Designing a minibinder against arsenate reductase

An arginine on one strand of bacterial arsenate reductase is the most distinctive residue of this site, offering both hydrogen bonds and a long side chain to lean against, next to a hydrophobic patch. The binder is a helical protein of 74 residues. Nothing here was measured in a lab: the structures are predicted, and each effect is judged from the computed interface.

Target sequence: MKMVIFYEKPGCATNTRQKALLRSAGCMILERNLLDHGMNRDELYSYLHDLSVSQWFNPNAPAITQGLIDPHAFSTSQALDALMREPILIRRPLMLIAGQKMCGFDQLKIEALLGQRLDARIDESCSSTSDHCA

Starting binder: MTPTERKRAKAEKGIYKELAAYERGRAAGKSPATLRRLLKRLMRAIAEHQKYGSTSFDESALFDRLKAVVIPNQ

Co-folded model of the target and the binder:
Amino acid sequence: MKMVIFYEKPGCATNTRQKALLRSAGCMILERNLLDHGMNRDELYSYLHDLSVSQWFNPNAPAITQGLIDPHAFSTSQALDALMREPILIRRPLMLIAGQKMCGFDQLKIEALLGQRLDARIDESCSSTSDHCA
Amino acid sequence: MTPTERKRAKAEKGIYKELAAYERGRAAGKSPATLRRLLKRLMRAIAEHQKYGSTSFDESALFDRLKAVVIPNQ
Repeated sequence: MKMVIFYEKPGCATNTRQKALLRSAGCMILERNLLDHGMNRDELYSYLHDLSVSQWFNPNAPAITQGLIDPHAFSTSQALDALMREPILIRRPLMLIAGQKMCGFDQLKIEALLGQRLDARIDESCSSTSDHCA
Repeated sequence: MTPTERKRAKAEKGIYKELAAYERGRAAGKSPATLRRLLKRLMRAIAEHQKYGSTSFDESALFDRLKAVVIPNQ
């Protein structure tokens, strides 16, 4: 059994389904509210740095869907400042799993790290046009 | 306090107990087999607590100590 650190938005249906997939694979989930995560800037960066800056952002956050914030317009430093100030902007989940920090639920990468497939019956994609996993 | 709240509080005390035991064993340089047994006890205590409501950890100090257990130090 592996313990997984899972930073989520409490009550998010997508995060709930993702945790169910991990639990069905034999993981124990240590959950934290991402909106009150307690990380410093460097620790947040350690989950994000393998992605391009625009990929750090929750595309369903209201400020982004309303066009108030453009994720493609940020430098690294500006993006970290914005994400630290408004955690709702952070792409979810942030995870520590099998010694790896990641941002987003990359099922193929997770399956490779765990050495097993996840239960596809639980996997439910968010529609890109539907109401918010914000 | 409701029965569920009492069970959750008792389970949380169990997490602190087993976490401290793991941390002491680690500091004392106990064998890998001993540390695996202590870790299994800690994981059982966490699972018990998670039966009784929200699984989110609000206490930063407890969460930081648990995160230190999860991060490989090898």

In the starting model, the binder's second helix sets M43 and I46 against the target's M1, M3, M28 and L30. The following loop runs along target E31 and R32. The third helix places F63, K67 and V70 around target I5, with K67 also forming a salt bridge to target E43. Each round modifies the best design so far.

Round 1. As a result of F57V and F63L, predicted affinity decreases sharply. In the starting design, loop residue F57 rests on target L30, while F63 covers target I5, Y7, L30 and R32. With both rings replaced by smaller side chains, the binder cannot be placed reliably, and the blame cannot be divided between the substitutions.

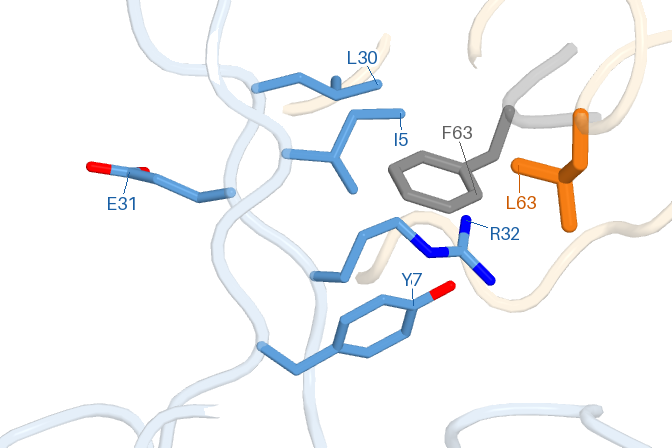
F63L, with the old side chain in gray, the new one in orange, and target I5, Y7, L30, E31 and R32 in blue. Here and below, any dashes link polar atoms that lie close in one sampled model; the text counts only contacts that most of the models share.

Round 2. After F63W, the modelled affinity for the target is much lower. No dependable binding arrangement emerges, so there are no new contacts to compare with phenylalanine's. The larger ring may be hard to accommodate in this particular version of the binder.

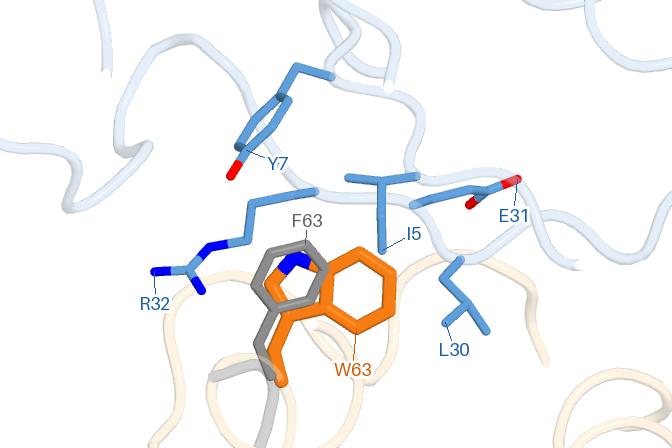
F63W laid onto the earlier design's pose, near target I5, Y7, L30 and R32.

Round 3. Q50L is likely to be very detrimental to binding, relative to the best design so far. Q50, in the second helix, hydrogen bonds to the backbone of target I29. Leucine's side chain cannot make that bond, which plausibly explains why the docking becomes uncertain.

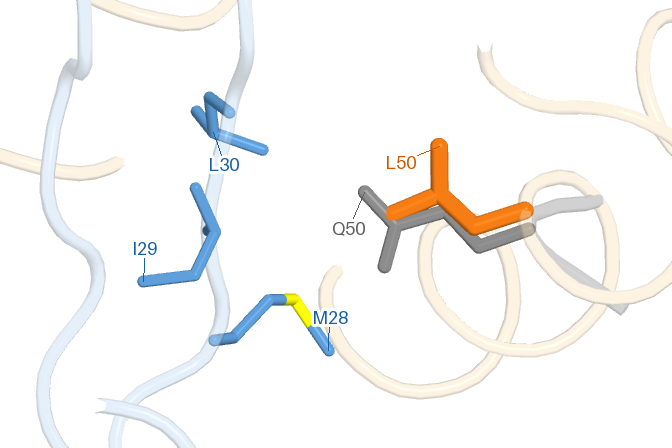
Q50L laid onto the earlier design's pose, beside target M28, I29 and L30.

Round 4. With E59A and L66Y, affinity for the target will probably fall steeply. Loop residue E59 only grazes target R32, as third-helix L66 does target L30, yet the variant has no convincing placement. Such light contacts do not explain the loss.

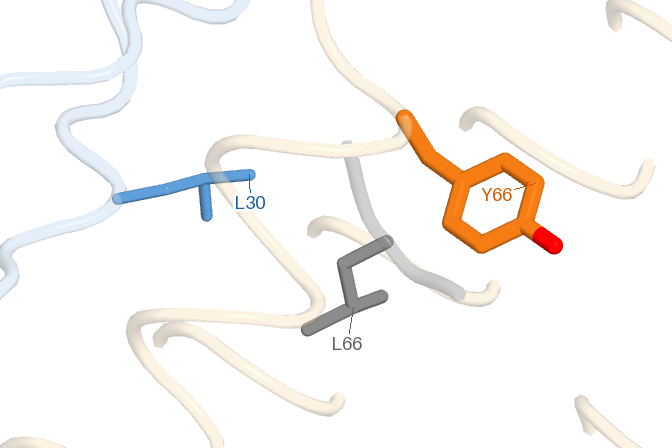
L66Y laid onto the earlier design's pose, next to target L30.

Round 5. D58L in the binder is expected to raise affinity greatly. The aspartate hardly reaches target R32, whereas L58 hydrogen bonds to it through its backbone. Nearby, binder T55 gains contacts with target L30 and R32, and S56 pairs backbone to backbone with target E31, while some earlier loop bonds disappear. Leucine seems to help by changing how the loop lies along the strand. D58L is carried forward.

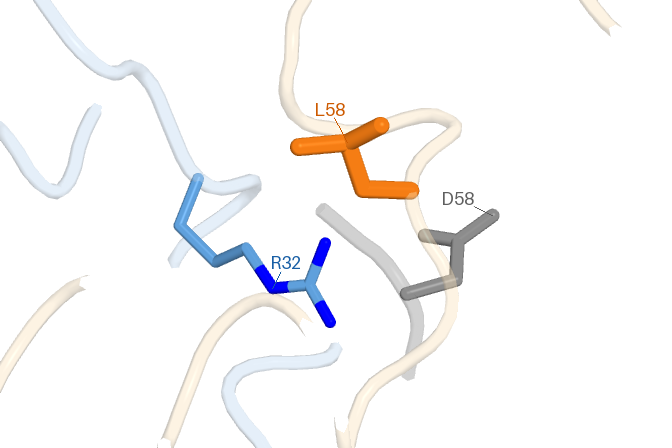
D58L and target R32, with the old binder laid onto the new pose.

Round 6. As a result of V69W, computed affinity drops a long way. V69, in the third helix, just brushes target M3, and tryptophan finds no lasting contact. Binder F57 picks up packing, but T55 loses its hold on target L30, E31 and R32, suggesting that the extra bulk disturbs the loop indirectly.

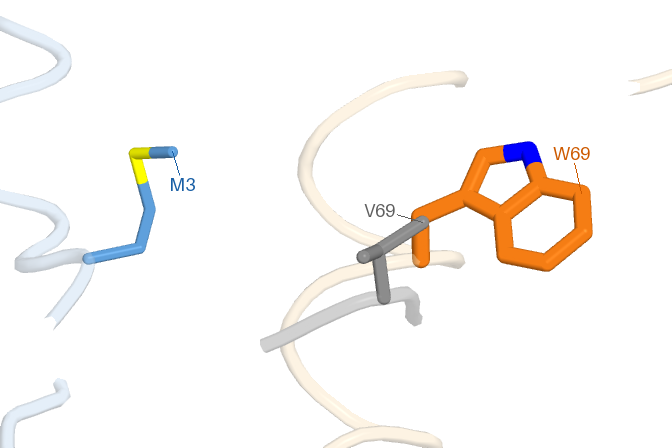
V69W near target M3.

Round 7. After F63Y, predicted affinity is far lower. Tyrosine stays against target L30 and R32 and hydrogen bonds to the backbone of target E31, but leaves target I5. Binder T55 and S56 also lose their backbone bonds to target R32. Satisfying the added hydroxyl may come at the loop's expense.

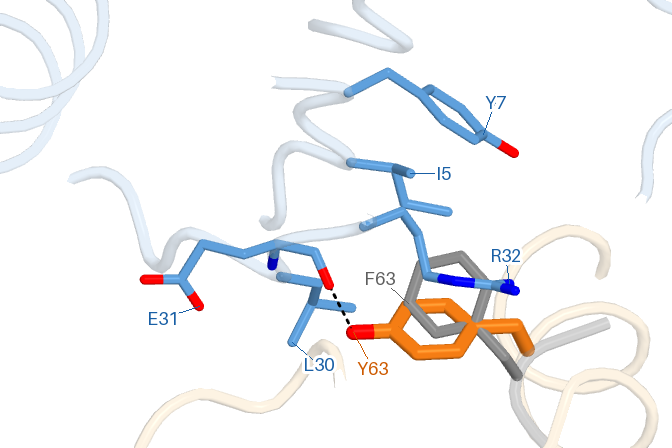
F63Y among target I5, Y7, L30, E31 and R32.

Round 8. M43Q is likely to benefit binding. Glutamine keeps methionine's packing against target M3 and M28, and exchanges packing on target M1 for a hydrogen bond to its backbone. A side chain of similar length with a polar tip appears to suit this mix of greasy surface and available backbone. M43Q joins D58L in the best design so far.

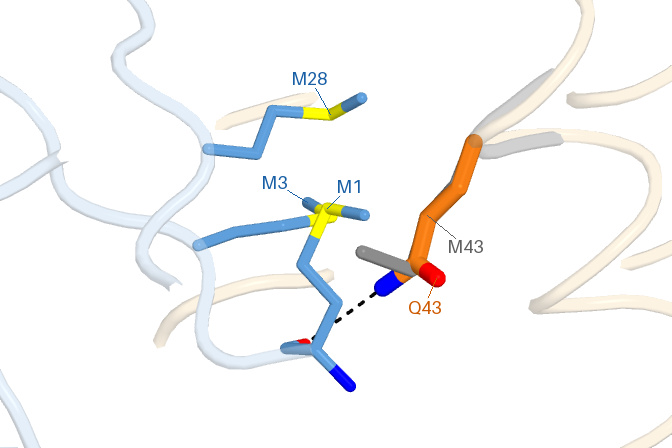
M43Q beside target M1, M3 and M28.

Round 9. With K67W and V69M, affinity will probably decrease severely. K67 lies across target I5, hydrogen bonds to target Y7 and pairs with the charge of target E43, while V69 makes only glancing contact with target M3. The variant fails to dock convincingly. Losing the salt bridge is a reasonable suspect, though this pair does not isolate it.

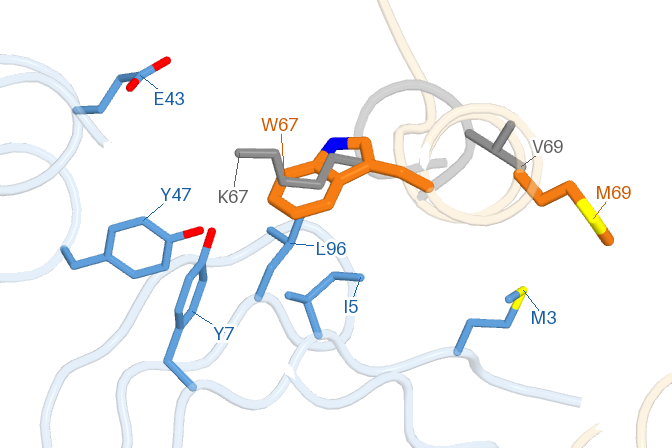
K67W and V69M with target M3, I5, Y7, E43, Y47 and L96.

Round 10. K67G in the binder is expected to lower affinity drastically. Glycine has neither lysine's hydrocarbon stem for target I5 nor its amino group for target Y7 and E43, and no trustworthy complex results. The lysine's contacts probably matter, although glycine may also weaken the helix.

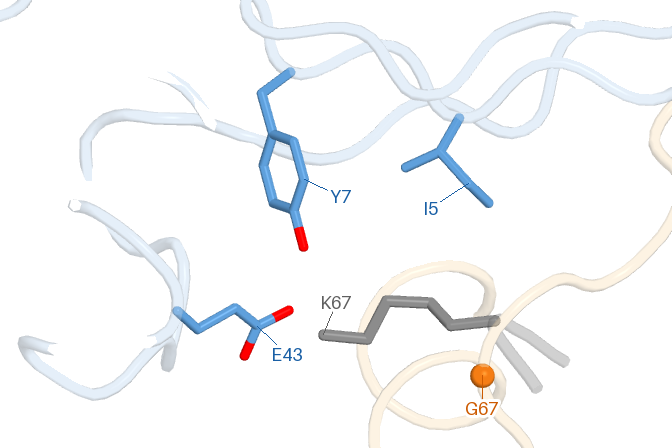
K67G laid onto the earlier design's pose, facing target I5, Y7 and E43.

Round 11. As a result of V70Q, modelled affinity decreases. Valine nestles among target M3, I5 and L96, whereas glutamine leaves that patch and merely skims target G99. New contacts from binder I71 and N73 do not make up the difference. A polar amide is presumably a poor match for this hydrophobic spot.

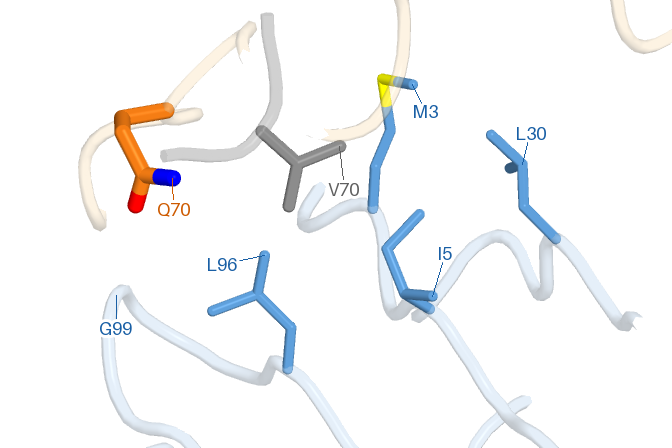
V70Q with target M3, I5, L96 and G99.

Round 12. After Q43E and E59Q, the computed affinity is lower. Glutamate at binder position 43 still touches target M3 and M28 but loses the bond to the M1 backbone, perhaps because a carboxylate cannot donate a hydrogen bond. Binder position 59 remains on the fringe of target R32. That points toward Q43E, without proving it responsible.

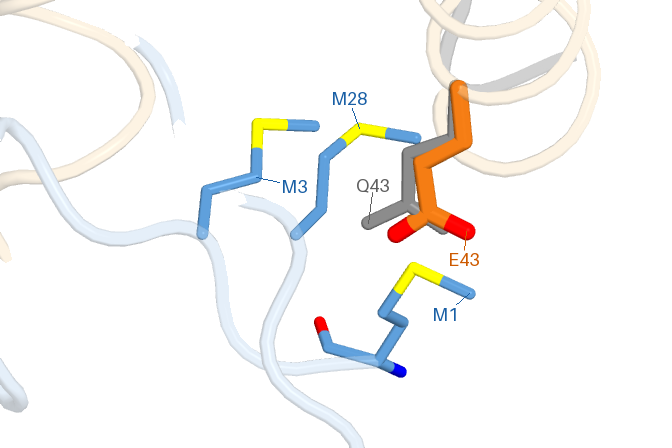
Q43E beside target M1, M3 and M28.

Round 13. S56D with E59Q is likely to be highly detrimental to binding. S56 bonds through its backbone to target E31 and R32 and sits against the arginine, which E59 scarcely meets. The variant has no reliable pose. Aspartate might upset this closely fitted loop despite the positive charge nearby, but its effect is not separated from that of E59Q.

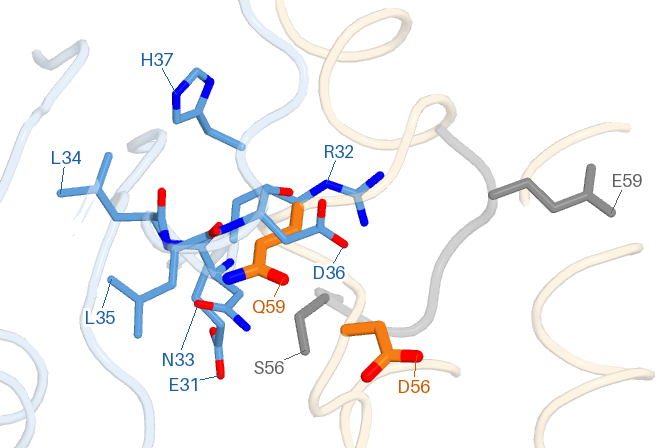
S56D and E59Q laid onto the earlier design's pose, along target E31 through H37.

Round 14. With F63L alone, affinity will probably decline sharply. Leucine retains target I5 and R32 but no longer reaches L30. In the binder's loop, S54 comes off target E31 and S56 loses its backbone bond to target R32. As with tyrosine, the cost may lie partly in how the loop responds.

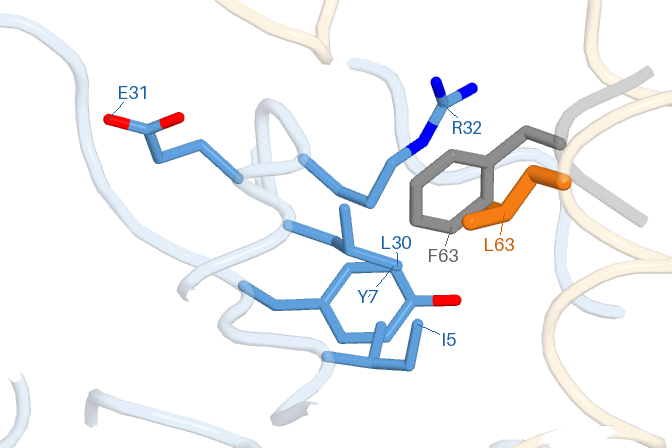
F63L among target I5, Y7, L30, E31 and R32.

Round 15. I46M and V69I in the binder are expected to lower affinity considerably. M46 keeps isoleucine's contacts with target M28 and L30, and both new side chains pack against target M3. The only contact lost is the backbone bond from binder T55 to target R32, so the contacts do not readily explain a drop this large.

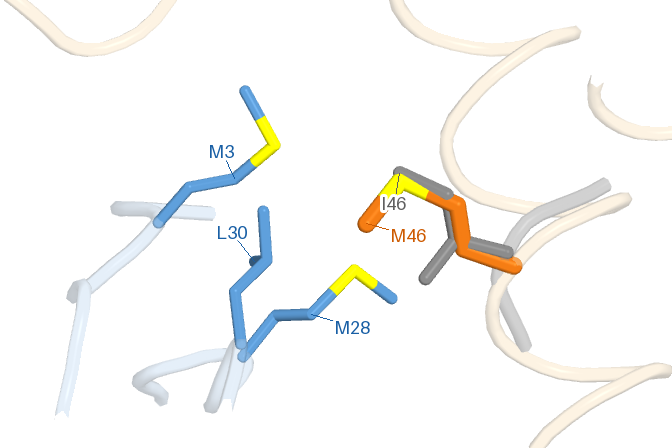
I46M against target M3, M28 and L30.

Round 16. As a result of F63W and P72A, predicted affinity increases. Tryptophan covers target I5, L30 and R32 as phenylalanine did. A72 gives up proline's contact with target G99, but binder Q74 now bonds to the backbone of target A98 and G99, and binder L39 meets target M3. Binder K67 loses its bond to target Y7, and V70 its contact with target L96. Removing proline may let the tail settle differently. F63W fared badly in round 2, but D58L and M43Q are now present too, so the reversal cannot be assigned to P72A alone. Both substitutions are kept.

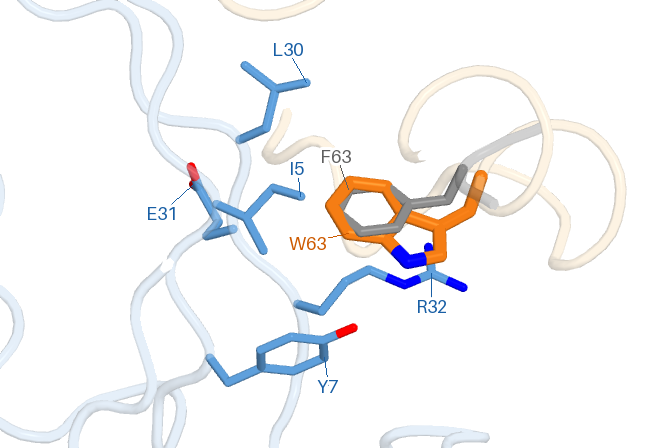
F63W among target I5, Y7, L30, E31 and R32.

Round 17. After W63Q, the modelled affinity is about the same. The ring's packing on target I5, L30 and R32 gives way to a backbone hydrogen bond to R32. Binder T55 and S56 gain contacts with target E31, while others go, including the bond from Q43 to target M1. The rearranged loop may compensate, and an aromatic ring seems dispensable in this background. The best design so far retains W63.

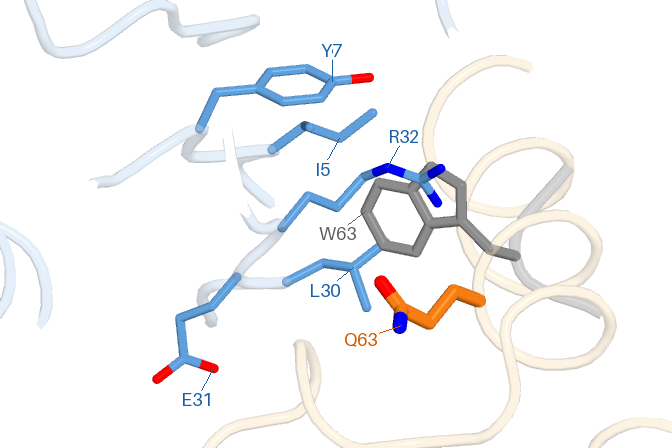
W63Q with target I5, Y7, L30, E31 and R32.

Round 18. L39M is likely neutral for binding. Both leucine and methionine reach from the second helix to target M3, so the swap appears to preserve the same hydrophobic role. Contacts gained elsewhere, including binder K67's bond to target Y7, bring no clear advantage, and L39 stays.

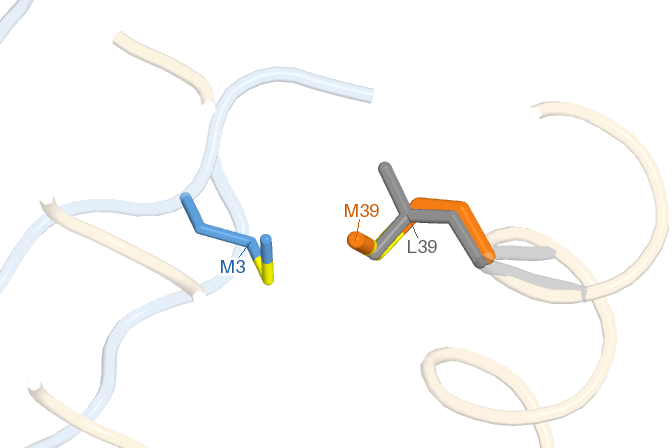
L39M next to target M3.

Round 19. With L39V and I46T, affinity for the target will probably stay put. The shorter valine almost loses touch with target M3, threonine keeps isoleucine's contact with target M28, and binder K67 regains its bond to target Y7. Threonine's similar branched shape may be enough at position 46. Neither substitution is adopted.

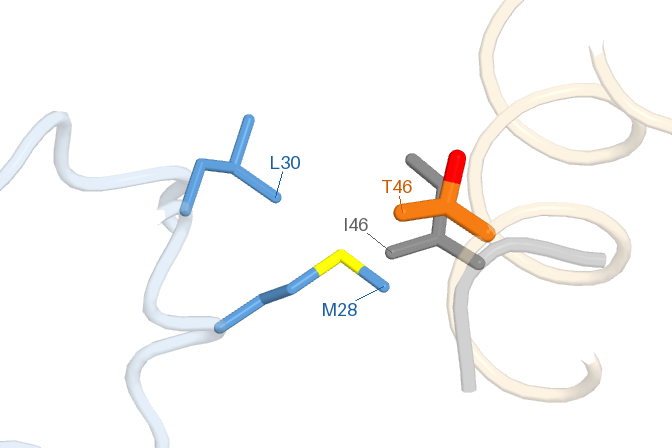
I46T beside target M28 and L30.

The best design overall comes from round 16. It carries M43Q, D58L, F63W and P72A, has a confidently modelled interface, and is predicted to bind far better than the starting binder.

Final binder: MTPTERKRAKAEKGIYKELAAYERGRAAGKSPATLRRLLKRLQRAIAEHQKYGSTSFLESALWDRLKAVVIANQ

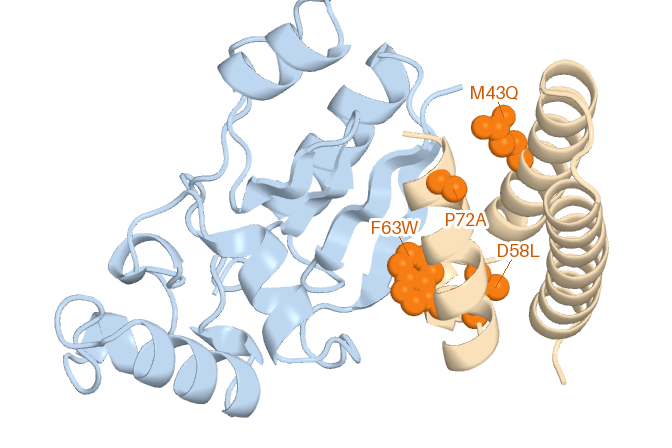
The whole final complex, with the target in pale blue, the binder in pale orange and the side chains that differ from the start as orange spheres.

The predictions favor a binder whose loop, from S54 to L58, lies along target E31 and R32 and engages them largely through backbone hydrogen bonds. Leucine in place of aspartate at position 58 gives the largest predicted gain, apparently by reseating that loop. In the second helix, they favor glutamines at positions 43 and 50, which reach the backbone of target M1 and I29. In the third, they favor lysine at 67 to span target I5 and pair with target E43, and a compact hydrophobic valine at 70 for target M3 and I5.

Binder position 63 depends on its surroundings. Phenylalanine beats every replacement tried while P72 is present. Alongside A72 and the earlier gains, tryptophan does well and glutamine does about equally well. Positions 39 and 46 also accept some smaller side chains in that background.

The predictions argue against stripping the polar groups from Q50 or K67, putting glutamine at position 70, or putting tryptophan at the peripheral position 69. Acidic residues at binder positions 43 and 56 also look unfavorable, though each is seen only together with E59Q. Extra packing alone does not ensure a predicted gain, and several unfavorable variants add contacts while loosening the loop's backbone bonds to target R32.